The target is an Hpt domain-containing protein from Achromobacter.

Target sequence: LGRTLSELTGIAWESPAATGSAEDLKDGQAILDALRQTFLQSCKASLETLRHAQAQGDTAQLLAELHSLGGALNVFRVHDVARDCSELDQAVRQTGIAANAAAIDRLCDALRQMEQHLPPGT

Starting binder: SSSFLEFFSEEEFRRLKEEAKKLIEELVGEAGSEEEREELRDSAEAGLYNIFYRLYERMRRRRARR

Modelled complex:
């Protein structure tokens, strides 16, 4: 919960296009905004995929989703949730989906909360 | 602000991929071990691929509805 929007902005802030004309600056900021909004939609899609895999007992699908979700979370500097993905990945590999239902619930709750915090067009 | 999401030129898409590569390399450069870097790169590429695909689908759907 200690990671903030400033850390996401920091990723975009390091773009080489930070100098120059206002159009270069707007292009870089607009691209970042689209990536951030799409990232939040991807978290919602990941939530749905995790629940589907859980319901089907599809370990391969669940692990694949944790892998890509964790990567996206790290790119956008949401490292604490990304760590949860990694820990859940290892736990599911060792004890399966059913034994880890509570951890899956907690991850899905975290993903739902991220979605709720950034409605489009505030 | 929403019009930008409906329209990306091929050049803008190429720049988006370049920015994504930079983000991945910055993230990977922070990892300590070679094994950790490889795992992080692999997951970050998978994650960004899904994000790009969803962005492309959103743009395509908005254009098709107009």
């Amino acid at each position: 919960l200690g990671r903030t929007l400033s850390e996401l902005t920091g990723i975009a802030w390091e773009s080489p296009a930070a100098t120059g004309s206002a159009e270069d600056l707007k292009d870089g900021q607009a691209i970042l905004d689209a990536l951030r909004q799409t990232f939040l939609q991807s978290c919602k899609a990941s939530l749905e995929t995790l629940r589907h895999a859980q319901a089907q007992g599809d370990t391969a699908q669940l692990l694949a989703e944790l892998h890509s979700l964790g990567g996206a979370l790290n790119v956008f500097r949401v490292h604490d949730v990304a760590r949860d993905c990694s820990e859940l990945d290892q736990a599911v590999r060792q004890t399966g989906i059913a034994a880890n239902a509570a951890a899956i619930d907690r991850l899905c709750d975290a993903l739902r909360q991220m979605e709720q915090h950034l409605p489009p067009g505030t | 602000s929403s019009s930008f999401l409906e329209f990306f030129s091929e050049e803008e898409f190429r720049r988006l991929k370049e920015e994504a590569k930079k983000l991945i390399e910055e993230l990977v450069g922070e990892a300590g071990s070679e094994e950790e870097r490889e795992e992080l790169r692999d997951s970050a590429e998978a994650g960004l691929y899904n994000i790009f695909y969803r962005l492309y689908e959103r743009m395509r759907r908005r254009r098709a509805r107009r």

Every structure and binding outcome here is a computed prediction, and none has been measured.

## Variant 1

Does F4Y weaken the interaction with the target?

Prediction: No, it is essentially unaffected. This position in the binder's first helix makes no lasting target contact with or without the added hydroxyl. The starting binder remains the working design.

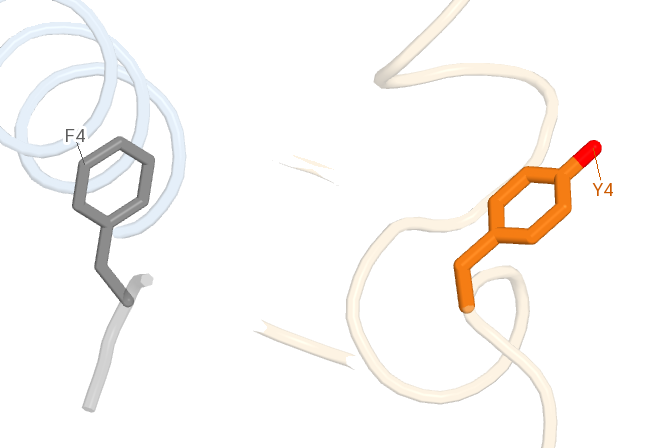
F4Y, with no target residue near enough to draw; close-ups show old side chains in gray, new ones in orange and target residues in blue. These views use one predicted model apiece and draw its polar contacts as dashes; some don't hold up in repeat predictions, and the text doesn't count them.

## Variant 2

Claim: the R54T variant and the working design bind about equally. True or false?

Prediction: True. In the third helix, R54 lies against target S42 and A45. The pose shifts, and the shorter threonine meets target T38 instead, apparently an even trade. The change is not kept.

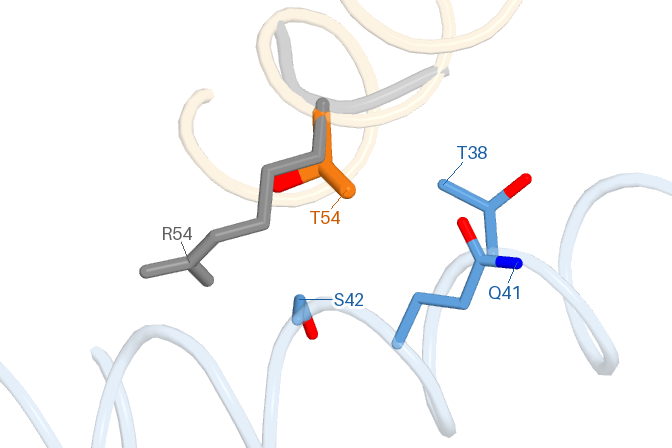
R54T with target T38, Q41 and S42.

## Variant 3

If L5M were made, would binding suffer?

Prediction: No, it would hold steady. Neither hydrophobic side chain engages the target steadily from this first-helix position, and L5 stays.

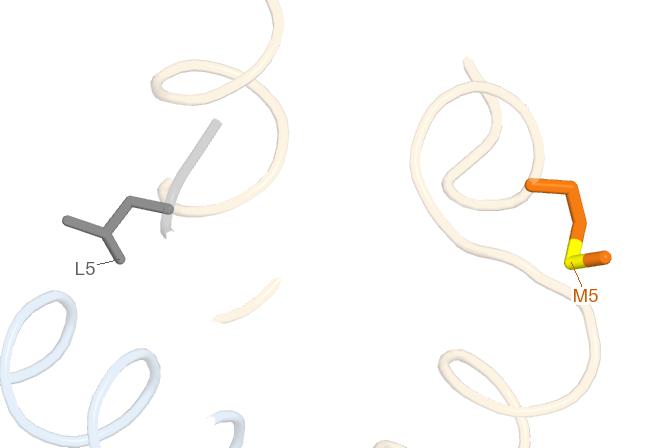
L5M, with no target residue near enough to draw.

## Variant 4

If the working design acquires L40Q, which way does binding move?

Prediction: Downward, most likely. L40, in the third helix, packs against target N74. Glutamine loses that contact, and binder R54 leaves target A45 as the pose shifts. New polar contacts elsewhere, including a salt bridge from binder E26 to target R77, apparently cannot replace the nonpolar packing. L40 stays.

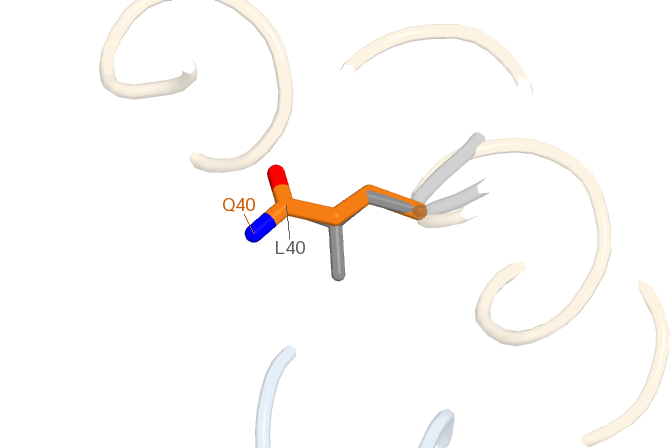
L40Q, with no target residue near enough to draw.

## Variant 5

Does L27V weaken the interaction?

Prediction: No, it hardly changes. From the second helix, both leucine and valine rest on target N74 and V75, so the smaller side chain seems sufficient for that packing. The change is not kept.

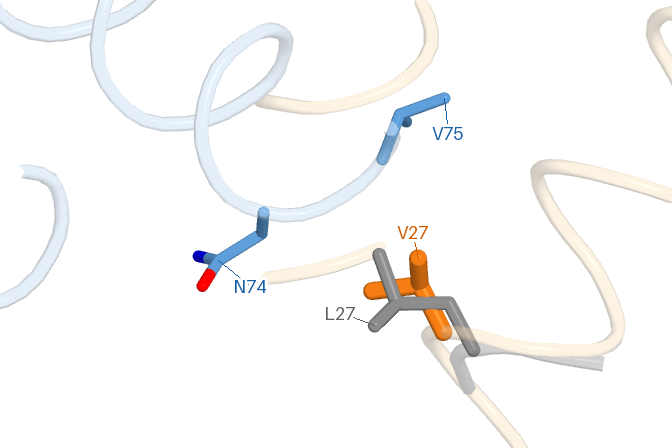
L27V with target N74 and V75.

## Variant 6

Claim: the L27M + N50L variant and the working design bind about equally. True or false?

Prediction: False; the variant binds far worse and has no reliably modelled placement on the target. Before, binder L27 touches target N74 and V75, and N50, in the third helix, hydrogen-bonds to target S68. Leucine's side chain cannot make that bond, a plausible cost, but neither change is tested alone. Both are dropped.

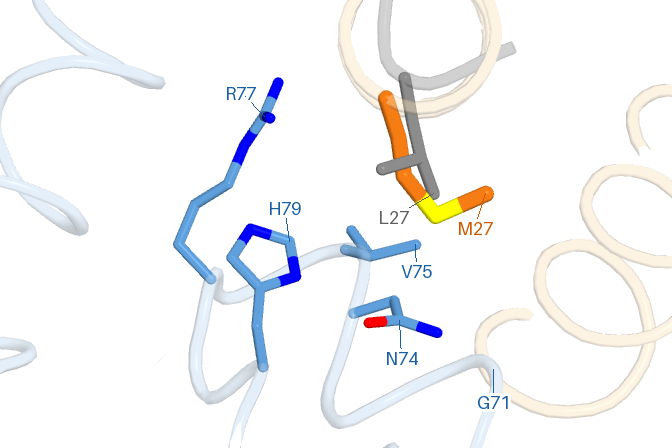
L27M with target G71, N74, V75, R77 and H79.

## Variant 7

If E30A were made, would binding suffer?

Prediction: Yes, it would. E30, in the second helix, forms a salt bridge with R77 in a target loop. Alanine has neither the charge nor the reach for this, which probably explains the decline. Binder L27 also loses target V75, and binder R54 loses target A45. E30 stays.

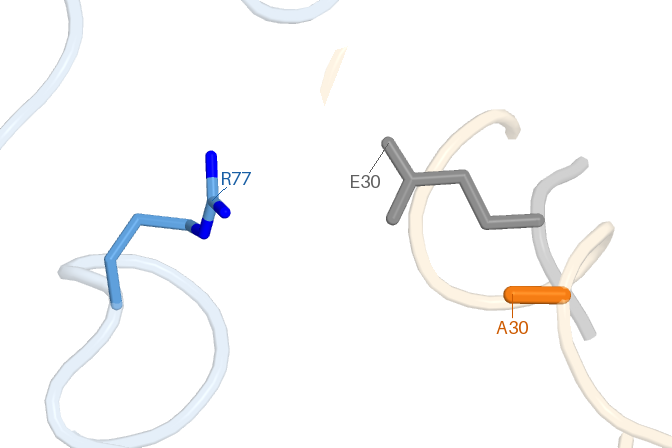
E30A with target R77.

## Variant 8

If the working design acquires F4L, which way does binding move?

Prediction: Probably nowhere. Leucine only grazes target A12, where phenylalanine had no steady partner. As with tyrosine, the position seems to matter little, and F4 stays.

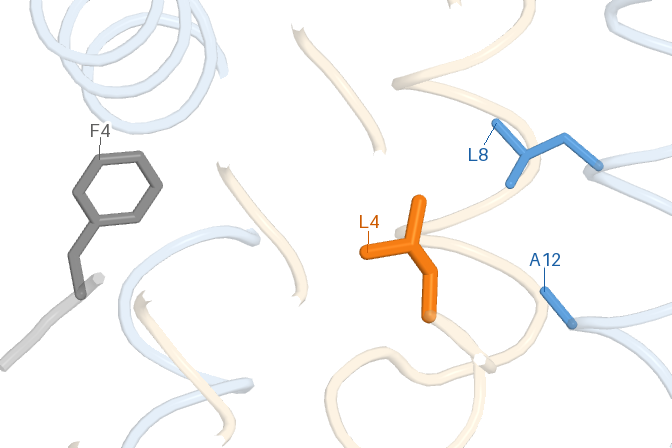
F4L with target L8 and A12.

## Variant 9

Does L27R weaken the interaction?

Prediction: No, the interaction tightens. Where leucine packed on target N74 and V75, arginine hydrogen-bonds to the N74 backbone and lies against target R77, despite their like charges. In the shifted pose, binder R54 gains a hydrogen bond to target S46, and binder L16 reaches target A34. These gains may outweigh the repulsion. L27R enters the working design.

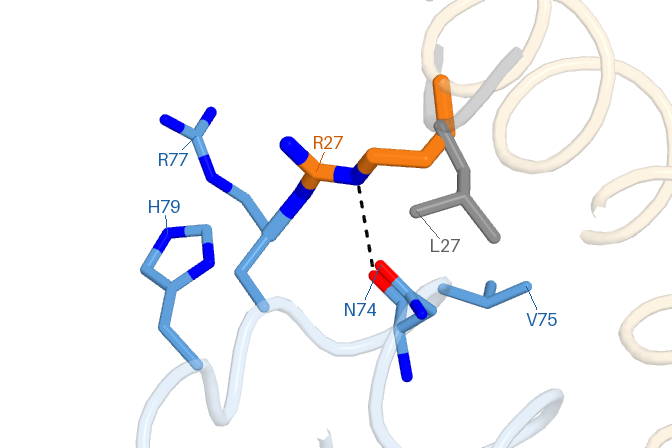
L27R with target N74, V75, R77 and H79.

## Variant 10

Claim: the A20V variant and the working design bind about equally. True or false?

Prediction: False; the variant binds much worse. Both residues merely brush target L35 from the second helix, but the pose moves, parting binder L16, R27 and I51 from target A34, R77 and S42, respectively. New salt bridges elsewhere do not rescue it. Branched valine may be too bulky here, or less suited to the helix. A20 stays.

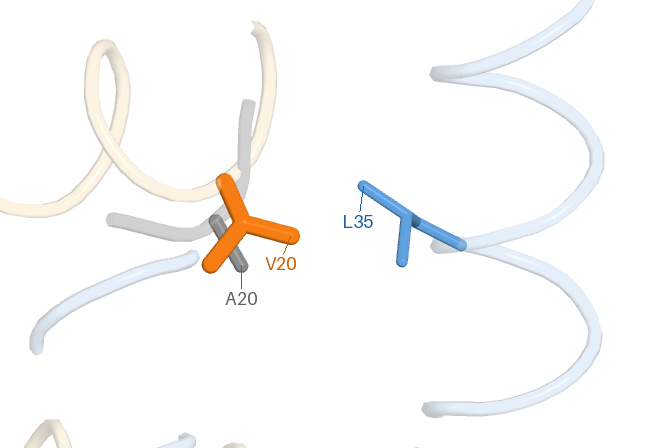
A20V with target L35.

## Variant 11

If R54M were made, would binding suffer?

Prediction: Yes, severely. In the current pose, binder R54 hydrogen-bonds to target S42 and S46, touches A45 and forms a salt bridge with E65. Methionine offers only packing, on target Q41 and S42. R54T was tolerated before this polar network formed, so the arginine's value probably depends on the pose. R54 stays.

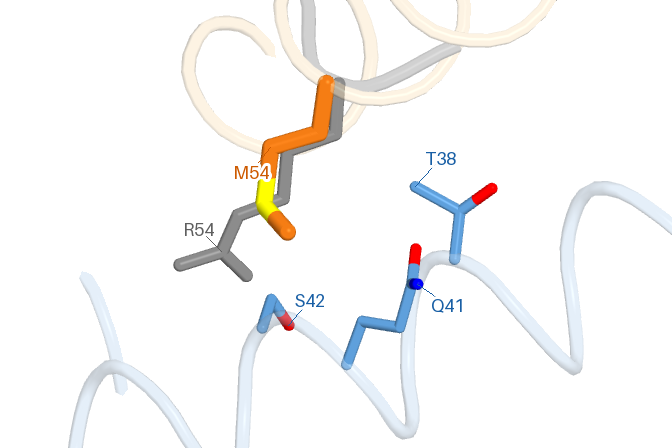
R54M with target T38, Q41 and S42.

## Variant 12

If the working design acquires F13I, which way does binding move?

Prediction: Sharply upward. Neither residue at this second-helix position holds a target contact, so direct contacts do not explain the gain. The binder settles differently, with R27 now packing on target V75 and hydrogen-bonding to its backbone. Binder E26 also pairs with target R77, though that bridge appears in weaker variants too. An indirect effect through the binder's own packing is possible. F13I is carried forward.

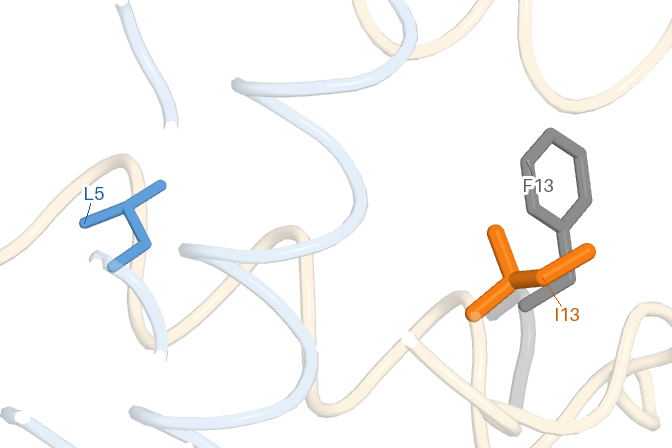
F13I with target L5.

## Variant 13

Does I24L + I51M weaken the interaction?

Prediction: No, it strengthens it. In the second helix, L24 rests on target V75, which isoleucine only skimmed. In the third, flexible M51 keeps the contacts with target T38, F39 and S42 and also reaches F76. Binder R27 moves its hydrogen bond to target N74, and binder A44 meets target G71. Fuller hydrophobic packing is a likely reason, though neither change can be credited alone. Both join the working design.

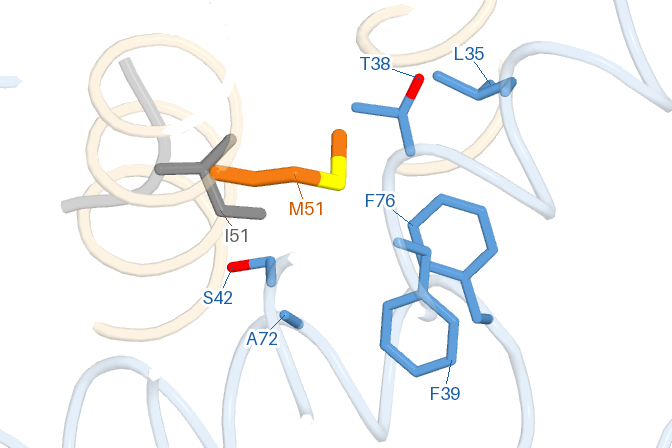
I51M with target L35, T38, F39, S42, A72 and F76.

## Variant 14

Claim: the F8L variant and the working design bind about equally. True or false?

Prediction: True. F8, in a binder loop, touches target A34. Leucine gives up that contact, and binder A44 leaves target G71, suggesting that neither contact is essential. F8 stays.

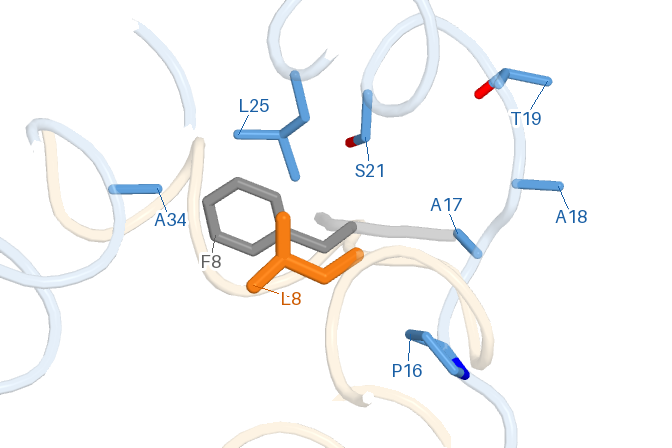
F8L with target P16, A17, A18, T19, S21, L25 and A34.

## Variant 15

If Y56D were made, would binding suffer?

Prediction: No, it would stay level. Neither residue at this third-helix position has a steady target partner, which may be why even swapping a ring for a negative charge is tolerated. Y56 stays.

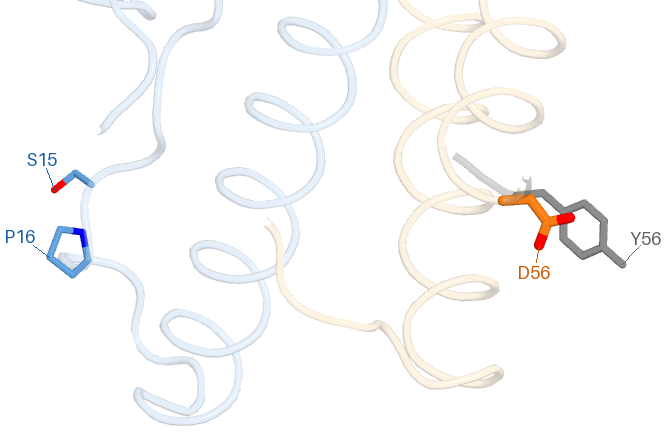
Y56D with target S15 and P16.

## Variant 16

If the working design acquires F7L, which way does binding move?

Prediction: It probably stays flat. This loop position has no lasting target contact before or after. The pose shifts and binder A44 again leaves target G71, at no evident cost. F7 stays.

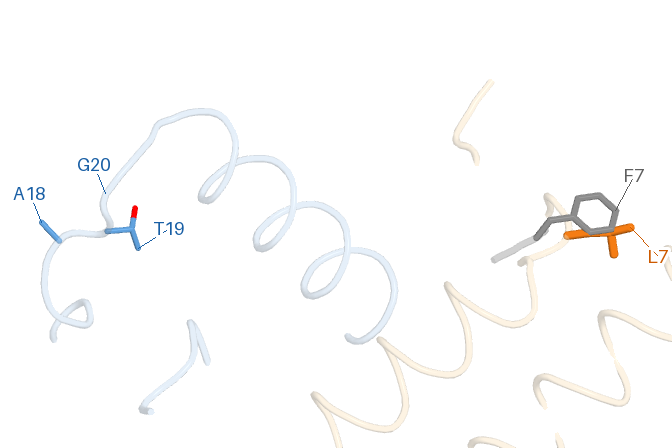
F7L with target A18, T19 and G20.

## Variant 17

Does D42F weaken the interaction?

Prediction: No, it is about the same. D42, in the third helix, hydrogen-bonds to target H67, whereas phenylalanine packs against it. Histidine's polar, aromatic ring appears to accept either partner. D42 stays.

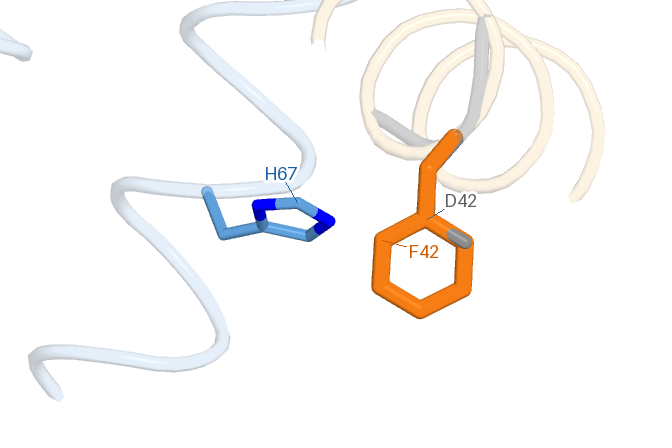
D42F with target H67.

## What the target wants

The best design is variant 13, carrying F13I + I24L + L27R + I51M. It has a confidently modelled interface and is predicted to bind far better than the starting binder.

Final binder: SSSFLEFFSEEEIRRLKEEAKKLLEERVGEAGSEEEREELRDSAEAGLYNMFYRLYERMRRRRARR

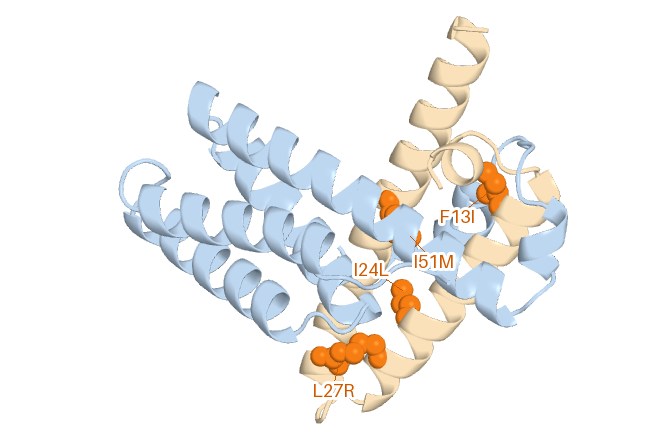
The final complex, with the target in pale blue, the binder in pale orange and the side chains that differ from the start as orange spheres.

The predictions favor hydrophobic packing from the binder's second and third helices. Binder L16 covers target A34 and L35, L23 and L24 meet F76 and V75, M51 and L55 share T38, and L40 rests on N74. M51 also reaches target F39 and F76, though its benefit is seen only together with L24. Position 20, beside target L35, favors small alanine, and position 13 favors isoleucine over phenylalanine without a steady target contact.

Around this packing, the predictions favor long polar side chains: binder R27 hydrogen-bonding to target N74, E30 pairing with target R77, and R54 linking target S42, S46 and E65. Binder positions 4, 5, 7, 8, 42 and 56 tolerate the substitutions tried. The changes to avoid are valine at 20, glutamine at 40, loss of the acid at 30, loss of R54 once its network has formed, and the L27M + N50L combination.